Shaping a minibinder against a phosphopantetheine-binding protein

The starting design is a 70-residue minibinder that lays three helices against a phosphopantetheine-binding protein from Gammaproteobacteria. Every structure and effect described here is computed, not measured.

Target sequence: MLDENIKEKISDELLEIAEKVLFHNKQSIDIDTELFGGGSGLGSLKLIELVFAVEKKYQIEFDPKYMQGEYFSSVATLTETVLSILESKQ

Starting design: SPSPEEIERRREEREAEYEEKESKDLEFVKNASKEEQERLLERARAIGGENGEELERLVKRLIEKANAQQ

Predicted complex (target, then binder):
Amino acid sequence: MLDENIKEKISDELLEIAEKVLFHNKQSIDIDTELFGGGSGLGSLKLIELVFAVEKKYQIEFDPKYMQGEYFSSVATLTETVLSILESKQ
Amino acid sequence: SPSPEEIERRREEREAEYEEKESKDLEFVKNASKEEQERLLERARAIGGENGEELERLVKRLIEKANAQQ
């Protein structure tokens, strides 16, 4: 059974990272806030900065195929992606 | 309508803002390891389309600058 406390902890941590990297700690977001406005933000270095910050935090590696908007549309989506990678690592 | 002097000042302000943003991006690339720089390029290529091509050009230019300053 997946530990709900771990999922909530990861979600809170990803919110902090996204607020820092994408919003420069100038606004609060929630787990459903759209991070990259319909894909146009995906051409910005900020997407890759976010990916590196998450990889460093959880010691994981995003396969290049994850460079699609569906995996980074919100913190909720990003949380599911990180959990999936962490579970496959075991 | 703004005067020619105001138009030029606004242009200079926008260019200063662009240069500061590019300088921060360059520091990010300079602090990246060689392996991380290669992953930067790989990830830009994976995005694809016009956005991916634009990002790939930016990343290549930043890596070249970072290596030239070492």

Binder residues D25 and F28 in helix 1, L40 in helix 2 and L55 in helix 3 gather around target L45. Helix 2 also runs across target I48, F52, P64 and M67, and its R39 and R43 both form salt bridges with target E55. Each mutant is made from the parent sequence, meaning the best design so far, and compared with it. Residues belong to the binder unless marked as the target's.

Q: L40 touches target L45 and I48, N51 meets target G39 and G43, L55 covers target G43 through L45, and L62 grazes target L45. How do L40->N, N51->F, L55->F and L62->K alter the interaction?

A: The predicted interaction is diminished. The mutant cannot be placed reliably on the target, so contacts offer no explanation, though making two leucines polar may cost hydrophobic packing.

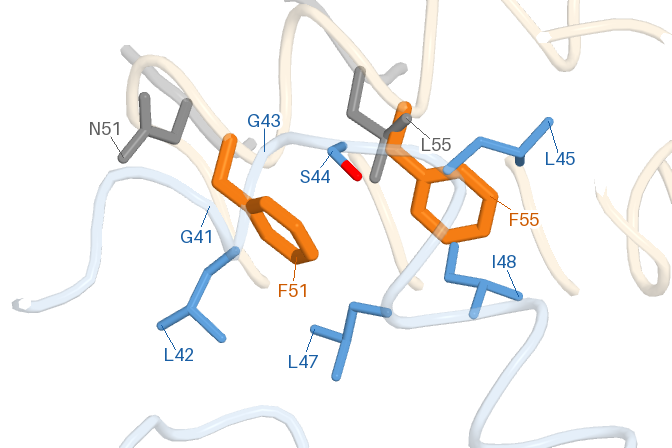
N51->F and L55->F overlaid on the parent's pose near target G43, L45 and I48, with old side chains gray, new ones orange and target residues blue. In every panel, a dashed line is a polar contact in that particular model; the text follows the consensus of the predictions, so the two can differ.

Q: K24 in helix 1 has no steady contact, while R43 lies against target I48, V51 and M67 and pairs with target E55. Would K24->E and R43->Y strengthen the grip?

A: Yes, predicted binding is far stronger, and this becomes the parent sequence. Y43 keeps arginine's packing and its hydrogen bond to the target F62 backbone, adds target F52 and P64, and hydrogen bonds to target E55. A ring tipped with a hydroxyl seems to suit this greasy patch with a polar edge. E24 has no steady partner here, so tyrosine is the likelier cause, though it is not tested alone.

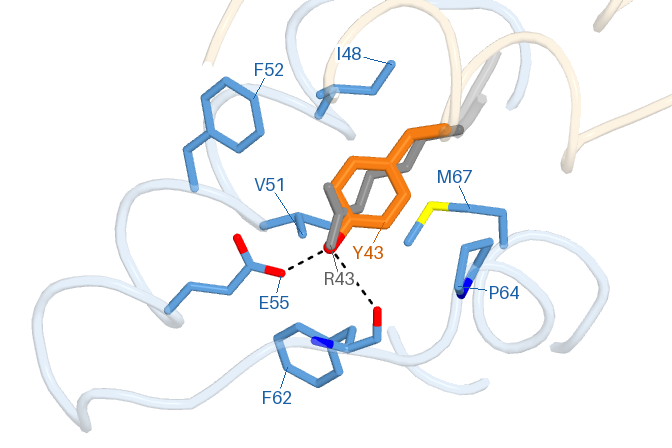
R43->Y among target I48, V51, F52, E55, F62, P64 and M67.

Q: In helix 2, L40 rests on target L45, I48 and F52, and A46 on target P64 and M67, with a backbone hydrogen bond to target Q68. What is the expected effect of L40->E and A46->L?

A: Binding is expected to fall sharply. E40 loses target L45, L46 loses the hydrogen bond, and Y43 leaves target P64. A charge against hydrophobic residues is probably costly, and leucine may crowd position 46.

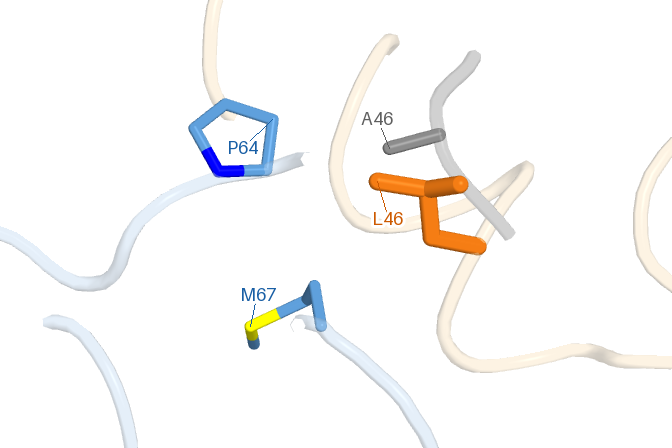
A46->L beside target P64 and M67.

Q: R14 in helix 1 makes no lasting contact, and L40 sits on target L45, I48 and F52. Which binds more tightly, the parent sequence or the mutant with R14->Y and L40->M?

A: The mutant is predicted to, and both changes are carried forward. M40 holds target I48 and F52 but not L45, while F28 and L55 now reach target I48. Since Y14 makes no lasting contact either, flexible methionine may be letting its neighbors settle closer.

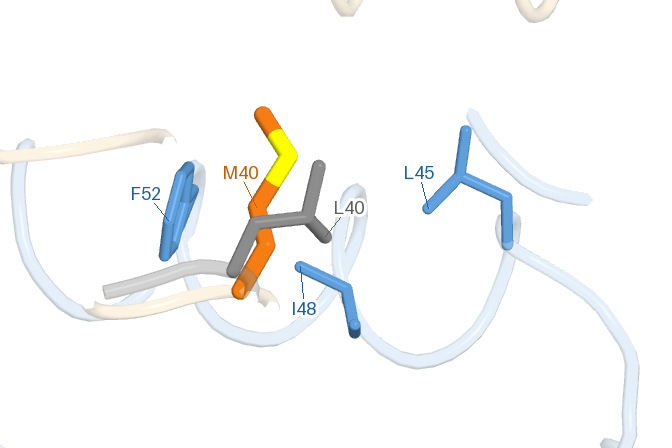
L40->M with target L45, I48 and F52.

Q: A46 sits against target P64 and M67, and V59 in helix 3 just brushes target L45. How would A46->V and V59->Y change the interaction?

A: They would greatly weaken it, by prediction. V46 trades packing on target M67 for Q68, and Y59 reaches target L45 and I48 as F28 loses target L45. The larger side chains may displace packing that already works.

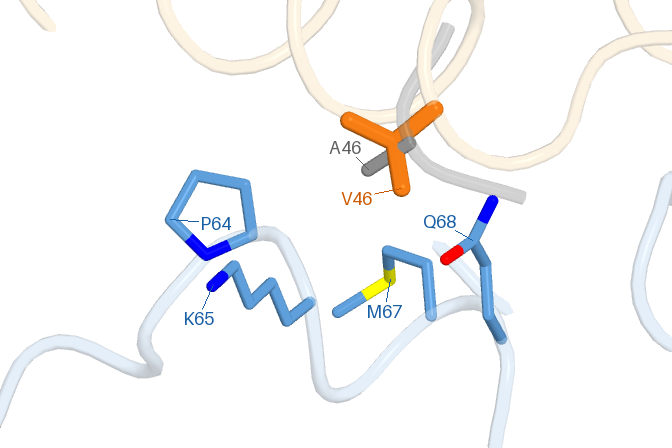
A46->V near target P64, M67 and Q68.

Q: K21 in helix 1 has no regular partner, and L58 in helix 3 skims target L45. Do K21->Q and L58->F bring a gain in affinity?

A: No, predicted affinity is about unchanged, and the parent sequence stays. F58 rests more fully on target L45 and Q21 grazes target K46, but these contacts apparently add little.

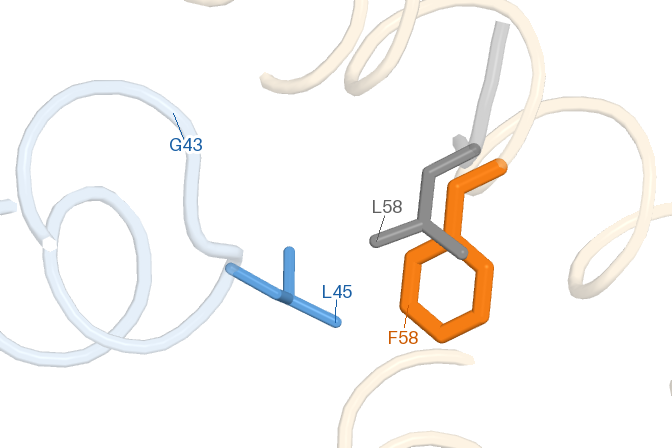
L58->F beside target G43 and L45.

Q: D25 touches target L45 near the like-charged target E49, F28 spans target L45, I48, E49 and F52, E42 meets target P64, and Y43 fills the patch between target I48 and M67. How do D25->W, F28->L, E42->F and Y43->H alter the interaction?

A: The modelled interaction is greatly diminished. The binder shifts, and although W25 reaches target L45, I48 and E49, L28 retains only target F52. H43 still hydrogen bonds to target E55 but loses target I48, F52 and P64. Shrinking two central aromatic residues is a plausible cause.

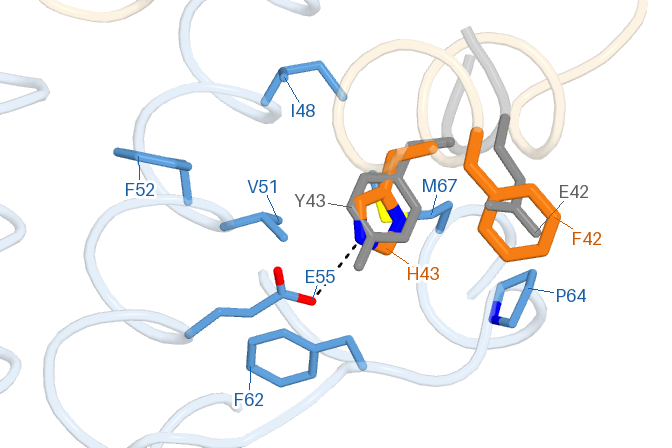
Y43->H and E42->F with target V51, E55, F62, P64 and M67.

Q: K21 lacks a steady contact, and N51 in helix 3 now only grazes target G43. Would K21->Q and N51->A strengthen the grip?

A: No, computed binding stays roughly where it is, and the mutant is set aside. A51 still grazes target G43, and Q21 brushes target K46. The asparagine side chain seems dispensable.

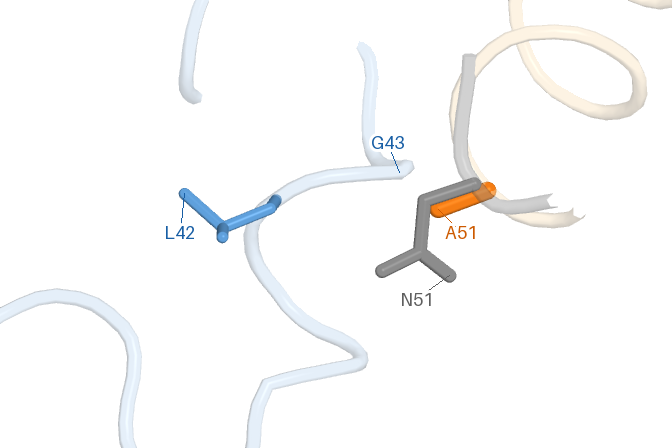
N51->A near target L42 and G43.

Q: Y43 covers target I48, V51, F52, P64 and M67, and A46 shares the last two. What should be expected of Y43->E and A46->S?

A: They are expected to diminish binding. S46 keeps alanine's contacts, whereas E43 retains only target I48 and M67, loses tyrosine's hydrogen bonds and sits near target E55. Lost packing and repulsion between the acids probably both matter.

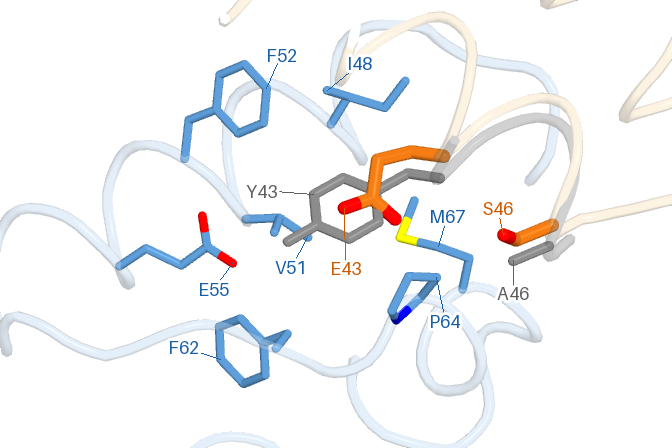
Y43->E and A46->S among target I48, F52, E55, P64 and M67.

Q: E24 now forms a salt bridge with target K46, F28 and M40 share target I48 and F52, and N51 skims target G43. Which binds more tightly, the parent sequence or the mutant with E24->I, F28->E, M40->L and N51->D?

A: The parent sequence, by a wide predicted margin. In a shifted pose, I24 finds target L45 and E49, but E28, L40 and D51 make only glancing contact. Replacing the F28 ring with an acid likely strips away packing and may repel target E49.

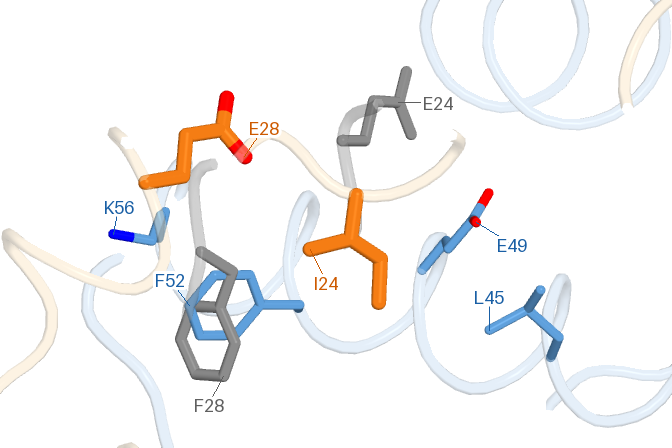
F28->E and E24->I near target L45, E49, F52 and K56, with the parent overlaid on the mutant's pose.

Q: E36 and R39 in helix 2 lean on target F52, R39 also meets target E55 and E61, and N51 and L62 graze target G43 and L45 respectively. How would E36->Q, R39->M, N51->H and L62->E change the interaction?

A: They are predicted to weaken it substantially. Q36 and M39 still touch target F52, H51 stays peripheral, and E62 has no steady contact. Methionine cannot form the salt bridge to target E55, which may explain part of the loss.

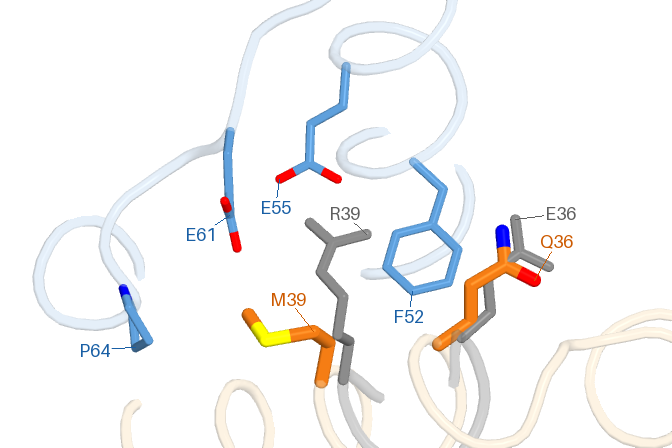
R39->M and E36->Q with target F52, E55 and E61.

Q: F28 and L55 both cover target L45 and I48, while E42 and A46 touch target P64. Do F28->E, E42->R, A46->S and L55->M raise affinity?

A: No, predicted affinity drops steeply. No trustworthy pose emerges, so the new contacts are unknown. An acid at position 28 is again a suspect, but its effect cannot be separated from the rest.

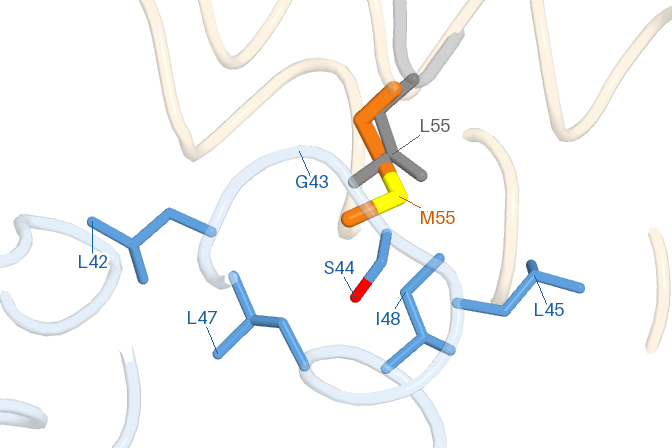
L55->M near target G43, S44, L45 and I48.

Q: R39 pairs with target E55 and lies along target F52 and E61, and M40 contacts target I48 and F52. How do R39->N and M40->L alter the interaction?

A: The computed interaction is much diminished. N39 keeps only target F52, and while L40 has methionine's partners, F28 slips off target I48. Both the missing salt bridge and looser packing could contribute.

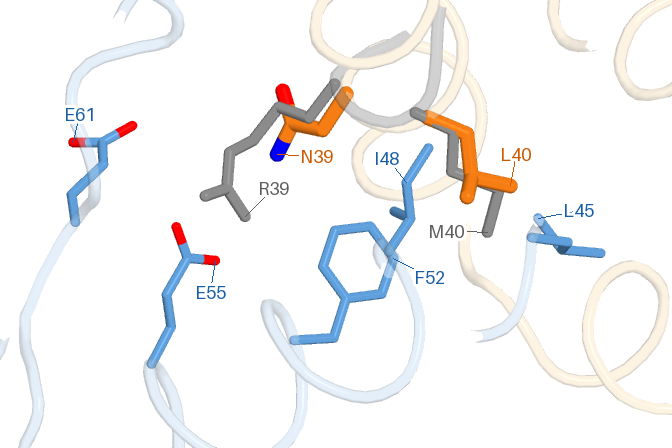
M40->L and R39->N with target I48, F52, E55 and E61.

Q: K21 has no steady partner, A46 rests on target P64 and M67, N51 grazes target G43, and V59 grazes target L45. Would K21->Q, A46->G, N51->A and V59->A strengthen the grip?

A: Yes, modelled binding strengthens, and this becomes the parent sequence. G46 gives up alanine's packing but keeps the backbone hydrogen bond to target Q68. Helix 1 gains hydrogen bonds from Q21 to the target G43 backbone, E24 to target H24, and D25 to the target L45 backbone. K21->Q and N51->A make little difference as a pair, so the smaller residues at 46 or 59 may be what lets the binder seat more closely.

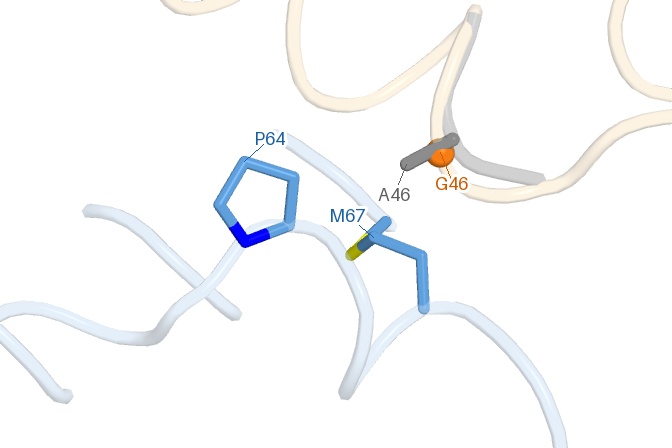
A46->G beside target P64 and M67.

Q: E12 in helix 1 makes no stable contact, and E42 in helix 2 now only skims target P64. What is the expected effect of E12->A and E42->A?

A: Essentially no effect on binding is expected, and neither change is kept. A42 skims target P64 just as glutamate does, suggesting that its charge contributes little.

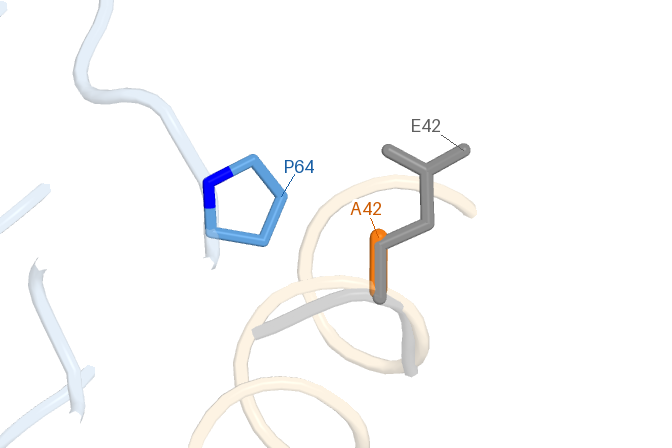
E42->A next to target P64.

Q: E8 in helix 1 has no lasting target partner, and E42 lightly touches target P64. Which binds more tightly, the parent sequence or the mutant with E8->A and E42->A?

A: Neither; they look equivalent in prediction, so the parent sequence stands. A8 finds no partner and A42 remains marginal, so these positions probably matter little to the interface.

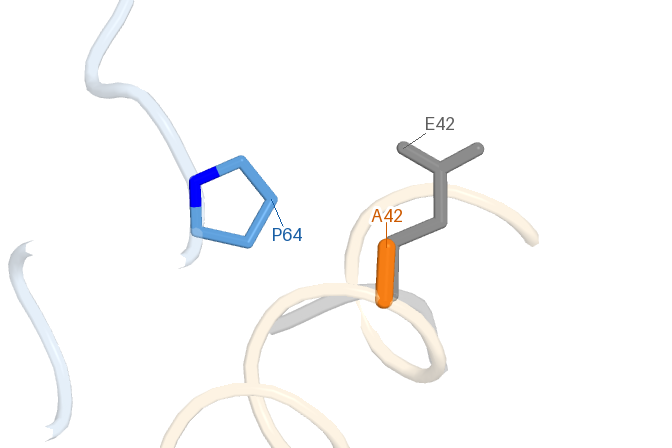
E42->A with target P64.

Q: E36 touches target F52 and forms a salt bridge with target K56, while L55 in helix 3 sits on target L45 and I48. Do E36->W and L55->Y bring a gain in affinity?

A: No, they greatly reduce predicted affinity. W36 keeps target F52 but forfeits the salt bridge. Y55 hydrogen bonds to the backbone of target S44 and L47, yet F28 loses target L45 and I48. The bulkier residue at 55 may win its contacts at its neighbor's expense.

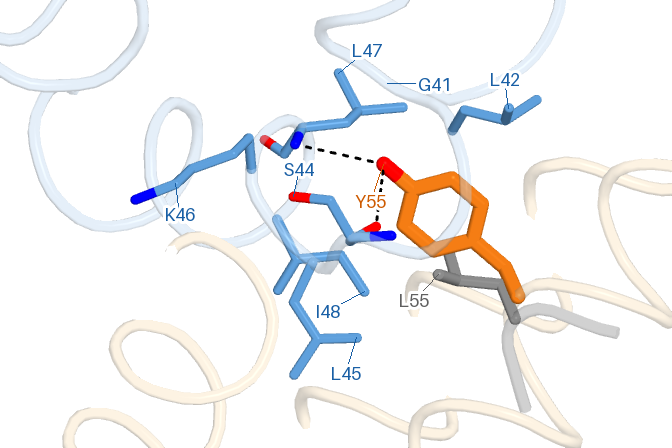
L55->Y among target S44, L45, L47 and I48.

The best design overall carries R14->Y, K21->Q, K24->E, L40->M, R43->Y, A46->G, N51->A and V59->A. Its interface is modelled with confidence, and it is predicted to bind far better than the start.

Final design: SPSPEEIERRREEYEAEYEEQESEDLEFVKNASKEEQERMLEYARGIGGEAGEELERLAKRLIEKANAQQ

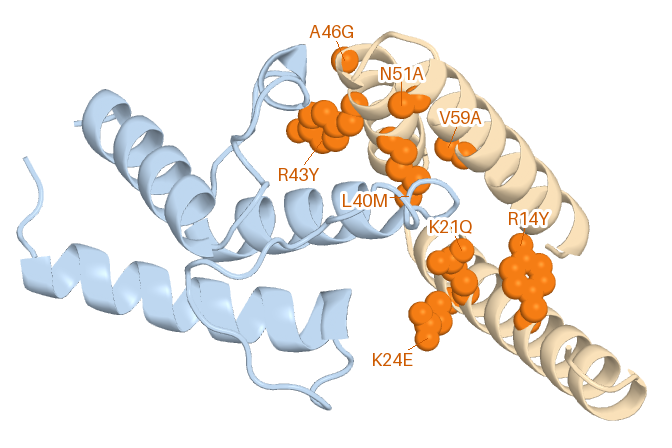
The whole final complex, with the target pale blue, the binder pale orange and side chains that differ from the start as orange spheres.

The predictions favor a binder that covers target L45, I48, V51, F52 and M67 with well-fitted nonpolar side chains: phenylalanine at 28, methionine at 40, leucine at 55 and tyrosine at 43, which also hydrogen bonds to target E55 and the target F62 backbone. Around that center they favor complementary polar residues, with R39 facing target E55, E36 facing target K56, E24 facing target K46 and H24, and Q21 and D25 bonding to the target backbone. Small residues are preferred at 46 and 59, while 8, 12, 42 and 51 tolerate alanine.

Because changes come in groups, these preferences are inferences. The predictions argue against acids at 28, 40 or 43, smaller replacements for the rings at 28 and 43, removing the charge at 39, and extra bulk at 46, 55 or 59, even when that bulk makes new contacts.